Nanobody recognition of a Chryseobacterium toxin

The target was a type II toxin-antitoxin system RelE/ParE family toxin from Chryseobacterium.

Target sequence: MQERQAVVISEDVLDYLAELSYVLFKNGYFDYFENALNYVDDIYNDIFRYIYIAKRIKVHAKHRDFGDFYFVIKTNRRTAWHIYFIEKDKIYYITKILNNHLETARFLNM

Starting nanobody, numbered sequentially: DVQLVESGGGLVQPGGSLRLSCAASESIGRFFSVAWYRQGPGEQRELVAVINVIGITYYADSVKGRFTISRDNAKNMVYLLMSNLRPEDTAVYYCNRASKNPWGQGTQVTVSS

The predicted pose of the binder on its target:
């Protein structure tokens, strides 16, 4: 039996996720707050699932402050979330989250 | 699927307090947001309070400063502490996984002299 490495989500990513459902609802991406909540809950849970099985992609040198690798969680046909991480001392650290439409957009990052 | 069961409702005078409880039936290893809703007579079900997977809370404007949602992960419980209750808080209260089926039976809260 092999033990899976622990996953630690950084405070910056936690803060982002904490606000994300409200921001998505307030800005009209969902008609009902419940749908925004479910959307963010799914991303949160998928981080813990996908880090062990998803294709990891090496982060470009110019973005090394995001992390060493990332993987992608697709939530619909047009939206994919990039989950950045580092591996240190047998722990995965989730360091940044961005979506493919809003890498530079401010309102989803708050 | 996780079943959520509401309890703790009752009859209380205006200005009083109640604490509602939301218990998970069996499945406890899943992380999800939990919300309290209420439905008054002839009204649509409305969102009252949310605690998300990270523990951040959100409240309807009508209950801010009076209601507090909290979570005890060790007991798989979510609570709604209702203070300074008013007659307009009278409703059946439900806890749910962000408006997902199935819904519980709810717990009646009646605020009356």
């Amino acid at each position: 039996m092999q033990e899976r490495q622990a996953v630690v989500i950084s405070e910056d990513v936690l803060d982002y996720l904490a606000e994300l459902s409200y921001v998505l609802f307030k800005n009209g991406y969902f008609d009902y707050f419940e749908n925004a909540l479910n959307y963010v809950d799914d991303i949160y849970n998928d981080i813990f699932r996908y880090i062990y099985i998803a294709k990891r992609i090496k982060v470009h040198a110019k973005h090394r402050d995001f992390g060493d690798f990332y993987f992608v969680i697709k939530t619909n046909r047009r939206t994919a979330w990039h989950i950045y991480f580092i591996e240190k001392d047998k722990i995965y650290y989730i360091t940044k989250i961005l979506n493919n439409h809003l890498e530079t957009a401010r309102f989803l990052n708050m | 699927d996780v079943q959520l069961v509401e309890s703790g409702g009752g009859l209380v005078q205006p200005g009083g307090s109640l604490r509602l409880s939301c218990a998970a039936s069996e499945s406890i290893g899943r992380f999800f947001s939990v919300a309290w809703y209420r439905q008054g007579p002839g009204e649509q079900r409305e969102l009252v309070a949310v605690i998300n997977v990270i523990g951040i809370t959100y409240y309807a404007d009508s209950v801010k400063g009076r209601f507090t949602i909290s979570r005890d992960n060790a007991k798989n419980m979510v609570y709604l502490l209702m203070s300074n209750l008013r007659p307009e808080d009278t409703a059946v209260y439900y806890c749910n996984r962000a408006s997902k089926n199935p819904w519980g039976q709810g717990t009646q809260v009646t605020v009356s002299s």

All structures and binding effects described here were predicted by computation, not measured in a laboratory.

1. The first variant changed the nanobody's CDR3 serine 99, which lay against the target's Glu34, to leucine. Predicted binding improved, and this became the reference. Leucine kept the same partner, while in CDR1 Phe32 gained contact with the target's Leu17 and Ala18 and Ser33 lost its hydrogen bonds to Asp41. The local contacts did not explain the gain.

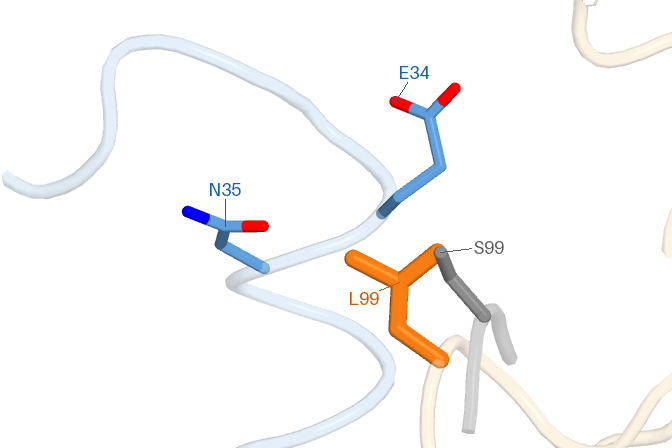
Serine 99 to leucine near target Glu34 and Asn35, with the old binder laid onto the new pose (old side chain gray, new orange, target residues blue). Dashes in these pictures mark polar contacts in a single prediction; the text goes by what most predictions agree on, which may be fewer bonds.

2. CDR2 tyrosine 58, which rested on the target's Tyr22 and Phe33, was changed to aspartate. The variant was a far worse predicted binder. It could not be placed reliably, probably because a short, charged side chain was a poor substitute for a ring among aromatic neighbors.

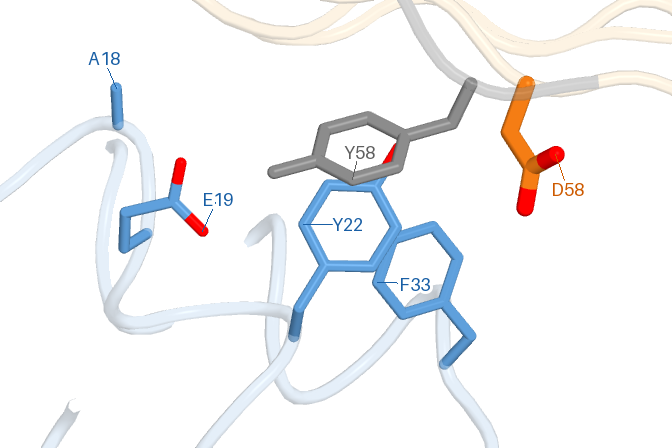
Tyrosine 58 to aspartate, with target Tyr22 and Phe33.

3. CDR1 phenylalanine 31 went to tyrosine and CDR2 valine 50 to aspartate. The former had grazed the target's Asp41 and Tyr44, and the latter had met Leu37. The modelled complex engaged the target far less well than the reference, and its arrangement was uncertain. Burying a charge against leucine was a plausible cost, although neither swap was tested alone.

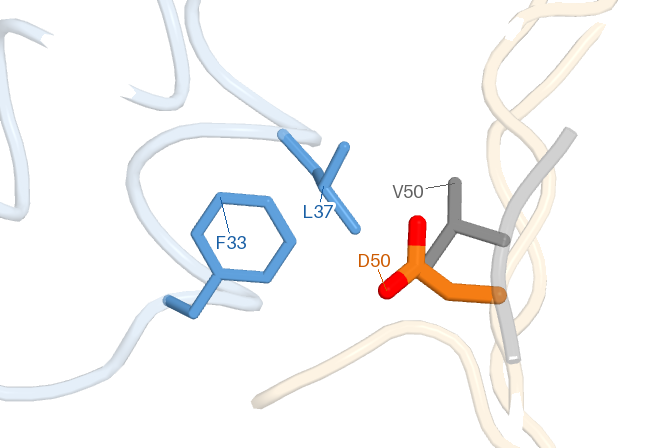
Valine 50 to aspartate, with target Phe33 and Leu37.

4. Phenylalanine 31 went to valine, valine 50 to isoleucine and CDR2 isoleucine 54 to tyrosine. The first two had the contacts just described, and Ile54 lay against the target's Leu14, Asp15 and Ala18. Computed engagement fell far below the reference. No dependable complex emerged; the larger side chains may have crowded the target's helices, but no single swap could be blamed.

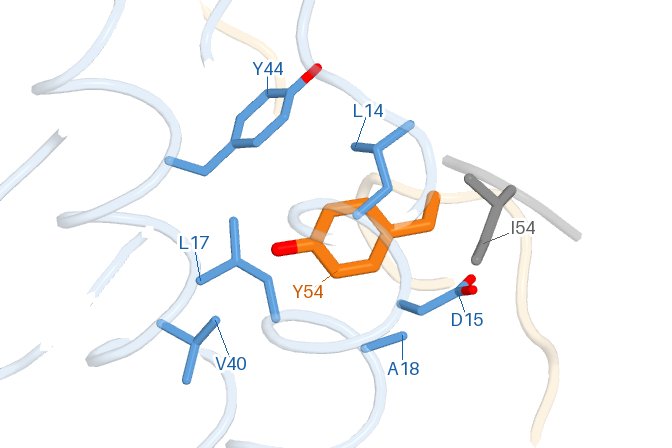
Isoleucine 54 to tyrosine, with target Leu14, Asp15 and Ala18.

5. CDR1 arginine 30, in marginal contact with the target's Asp41, Tyr44 and Asn45, became threonine. Isoleucine 54, still against Leu14, Asp15 and Ala18, and isoleucine 56, which brushed Ala18, both became leucine. The prediction was impaired binding. With the placement unresolved, the contacts offered no explanation.

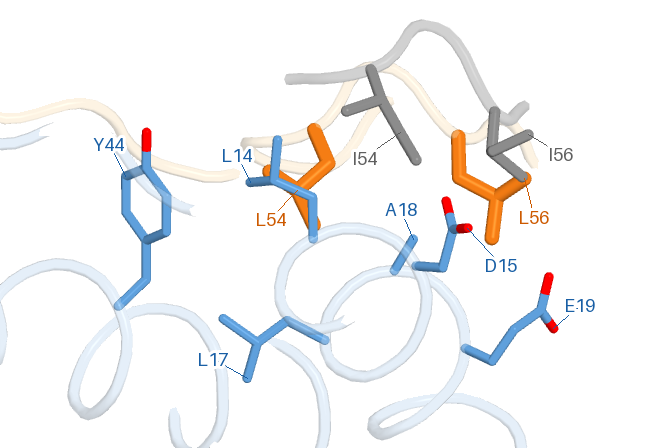
Isoleucines 54 and 56 to leucine, with target Leu14, Asp15 and Ala18.

6. CDR1 phenylalanine 32 went to tyrosine and CDR2 asparagine 52 to phenylalanine. Phe32 had nestled among the target's Leu17, Ala18, Val40, Asp41 and Tyr44, with a backbone hydrogen bond to Asp41, while Asn52 had only skimmed Ala18. The pair made a far worse predicted binder, with no trustworthy placement. A hydroxyl may have been unwelcome in the largely nonpolar site around position 32, though that swap was not isolated.

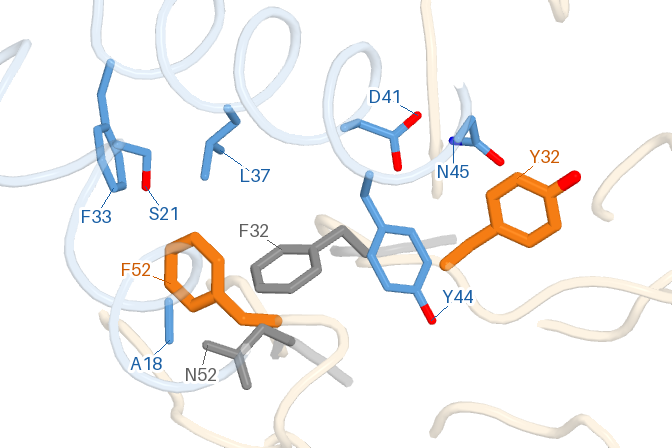
Phenylalanine 32 to tyrosine and asparagine 52 to phenylalanine, laid onto the earlier design's pose, with target Ala18, Leu37, Asp41 and Tyr44.

7. Arginine 30 to threonine was next tried alone, replacing the side chain at the edge of the target's Asp41, Tyr44 and Asn45. Modelled engagement was far poorer than with the reference, and no credible complex formed. Such light contacts hardly accounted for the loss; arginine may have shaped the loop or offered a favorable charge near the acidic helix.

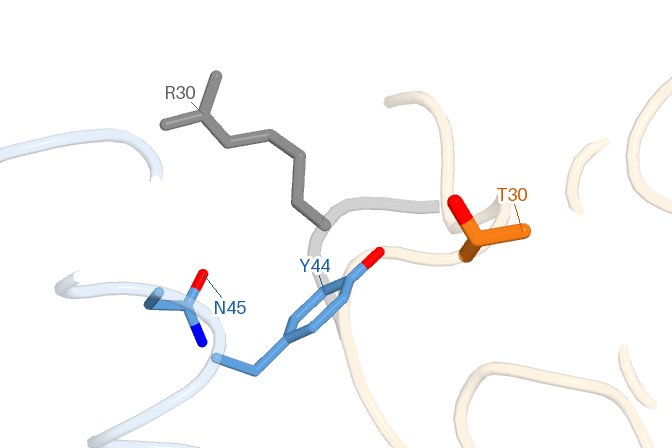
Arginine 30 to threonine, laid onto the earlier design's pose, with target Tyr44 and Asn45.

8. Phenylalanine 32 was changed to asparagine in its site among the target's Leu17, Ala18, Val40, Asp41 and Tyr44. Computed engagement was greatly reduced. The variant found no reliable position, suggesting that a small polar amide could not replace hydrocarbon there.

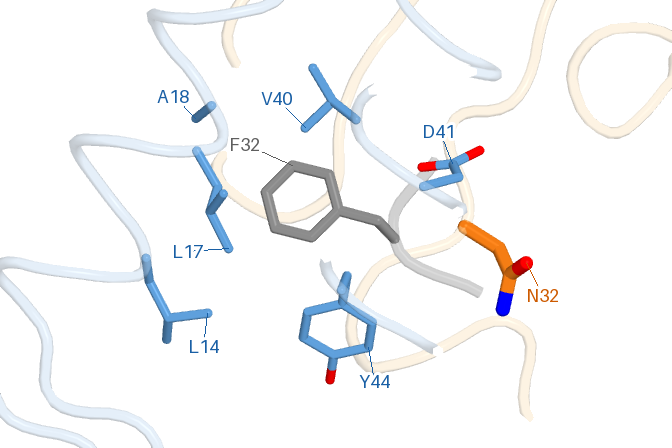
Phenylalanine 32 to asparagine, with target Leu17, Val40 and Tyr44.

9. CDR1 serine 33 went to valine, asparagine 52 to phenylalanine and CDR3 lysine 100 to arginine. Ser33 had grazed the target's Leu37 and Asp41, and Asn52 its Ala18; Lys100 had hydrogen-bonded to Asn38 and formed salt bridges with Asp41 and Asp42. Predicted binding improved greatly, and all three swaps entered the reference. Val33 now met Leu37, Phe52 spanned Ala18 and Leu37, and Arg100 kept both salt bridges. Fuller coverage of nonpolar surface probably helped, but the credit could not be divided.

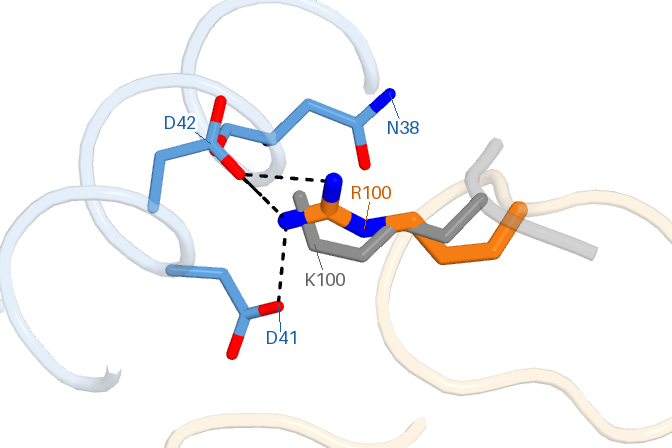
Lysine 100 to arginine, with target Asn38, Asp41 and Asp42.

10. Phenylalanine 32 became leucine and isoleucine 56 became threonine. The ring had touched the target's Leu14, Leu17, Ala18, Val40, Asp41 and Tyr44, whereas Ile56 had only brushed Asp15 and Ala18. The result was a better predicted binder and the new reference. Leu32 kept Leu17, Val40 and Tyr44, Thr56 stayed peripheral, and the nanobody's Arg30 replaced Gly29 in a backbone hydrogen bond to Tyr44. A smaller hydrophobe may have seated the loop better, although either swap could have contributed.

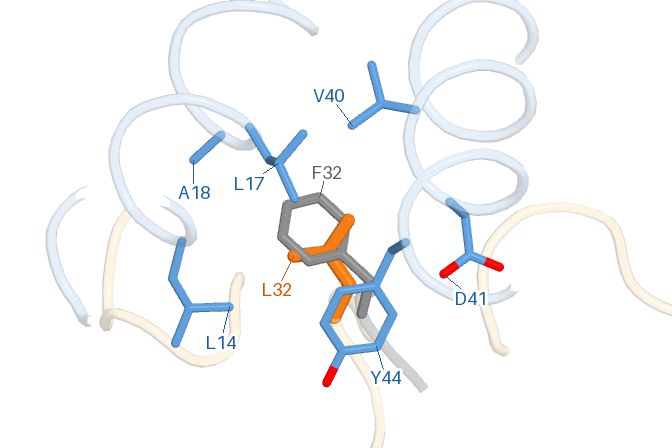
Phenylalanine 32 to leucine, with target Leu17, Val40 and Tyr44.

11. Leucine 32, against the target's Leu17, Val40 and Tyr44, went to isoleucine, and phenylalanine 52, across Ala18 and Leu37, went to leucine. With both in place, modelled engagement was far worse than with the reference. Ile32 kept its partners and added Asp41, but Leu52 no longer reached Leu37, and the Arg30 backbone bond disappeared. Shorter reach at 52 and altered branching at 32 may both have mattered.

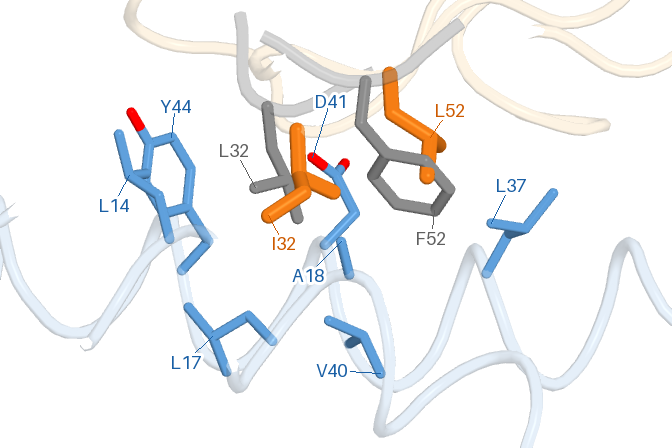
Leucine 32 to isoleucine and phenylalanine 52 to leucine, with target Leu17, Ala18, Leu37 and Tyr44.

12. Leucine 99, lying against the target's Glu34, was returned to serine. Computed engagement rose above the reference, and the swap was kept. Ser99 made a backbone hydrogen bond to the target's Asn38, and the nanobody's Arg100 gained contacts with that same residue. Since leucine had been favored in the starting design, the preference here apparently depended on the surrounding interface.

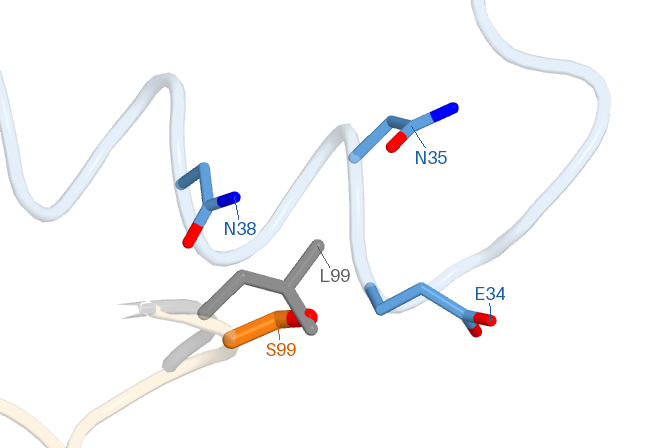
Leucine 99 to serine, with target Glu34, Asn35 and Asn38.

13. Leucine 32, still among the target's Leu17, Val40 and Tyr44, went to isoleucine, and serine 99, backbone-bonded to Asn38, went to threonine. Binding was predicted to weaken. Thr99 preserved the bond, but Ile32 exchanged Val40 for Asp41. The nanobody's Arg97 gained a salt bridge to Asp41, while Arg30 and Arg100 each lost a hydrogen bond. Branching next to the backbone, introduced by both swaps, may have shifted the loops.

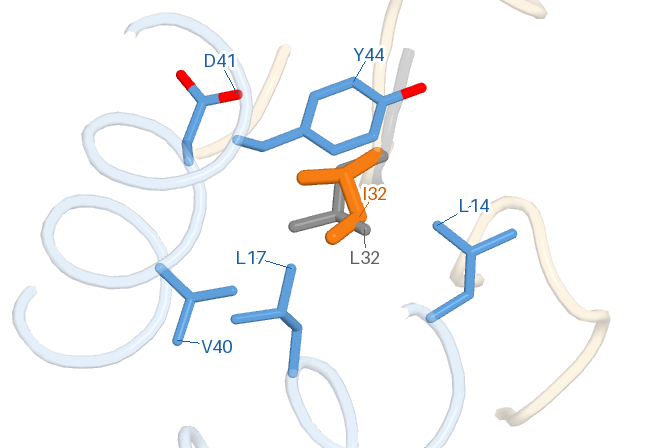
Leucine 32 to isoleucine, with target Leu17, Val40, Asp41 and Tyr44.

14. Valine 50 went to isoleucine, phenylalanine 52 to leucine and tyrosine 58 to phenylalanine. Together they had covered the target's Ala18, Tyr22, Phe33 and Leu37. This was a far worse predicted binder. Ile50 added contact with Phe33, but Leu52 lost Leu37 and Phe58 had no stable partner. Even conservative swaps, in combination, seemed to disturb the fit of CDR2.

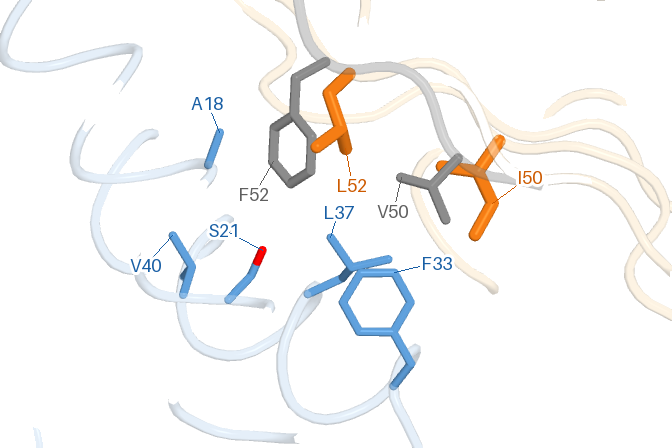
Phenylalanine 52 to leucine and valine 50 to isoleucine, with target Ala18, Phe33 and Leu37.

15. Phenylalanine 52, bridging the target's Ala18 and Leu37, was changed to methionine alone. The target was engaged far less well in the model. Methionine reached both partners, yet the nanobody's Leu47 lost contact with Phe33, Ala98 with Leu37 and Ser99 with Asn38. Reach was apparently insufficient without the broad, rigid ring.

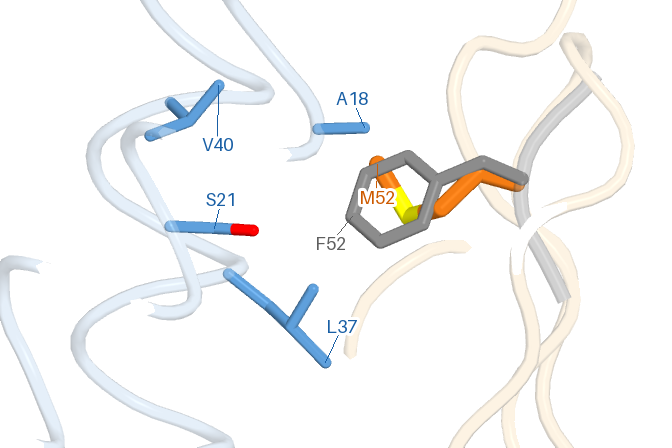
Phenylalanine 52 to methionine, with target Ala18 and Leu37.

16. The same phenylalanine 52, between the target's Ala18 and Leu37, was changed to histidine. Predicted engagement dropped far below the reference. His52 touched Ala18 and hydrogen-bonded to its backbone but lost Leu37, and the nanobody's Arg100 loosened its hold on Asn38. A smaller, polar ring probably suited this nonpolar patch poorly.

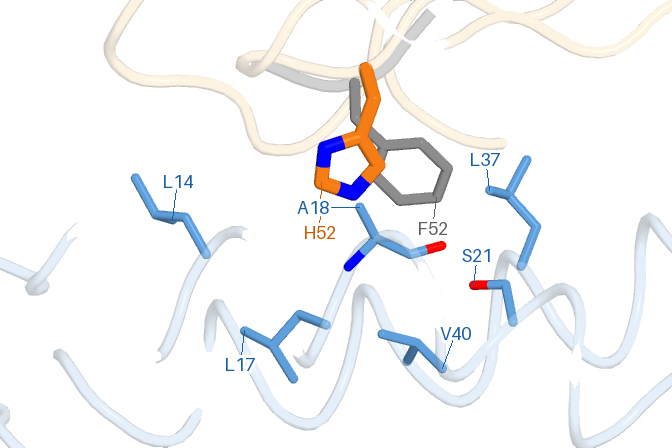
Phenylalanine 52 to histidine, with target Ala18 and Leu37.

The best design was variant 12, which carried Leu32, Val33, Phe52, Thr56 and Arg100, with the original Ser99 restored. Its interface was confidently modelled, and its predicted binding far exceeded that of the start.

Final sequence: DVQLVESGGGLVQPGGSLRLSCAASESIGRFLVVAWYRQGPGEQRELVAVIFVIGTTYYADSVKGRFTISRDNAKNMVYLLMSNLRPEDTAVYYCNRASRNPWGQGTQVTVSS

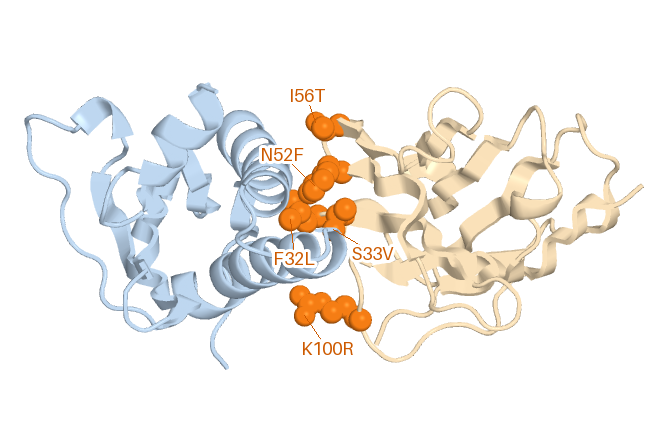
The final complex, with the target pale blue, the binder pale orange and side chains that differ from the start as orange spheres.

Overall, the predictions favored closely fitted hydrophobic side chains on the target's helices, flanked by polar anchors. The clearest preference was a large nonpolar ring at nanobody position 52, spanning the target's Ala18 and Leu37. Position 32 suited leucine against Leu17, Val40 and Tyr44. Val50 on Leu37, Ile54 on Leu14 and Tyr58 on Tyr22 and Phe33 completed the main nonpolar surface. At the margins, the predictions favored keeping Arg30, a positive side chain at 100 for the target's Asp41 and Asp42, and, in the final setting, serine at 99 beside Asn38.

The swaps to avoid on this evidence were asparagine at 32, methionine or histidine at 52, aspartate at 58 and threonine at 30. Isoleucine or tyrosine at 32, leucine at 52 and either replacement at 50 were also suspect, though they were tested only alongside other swaps.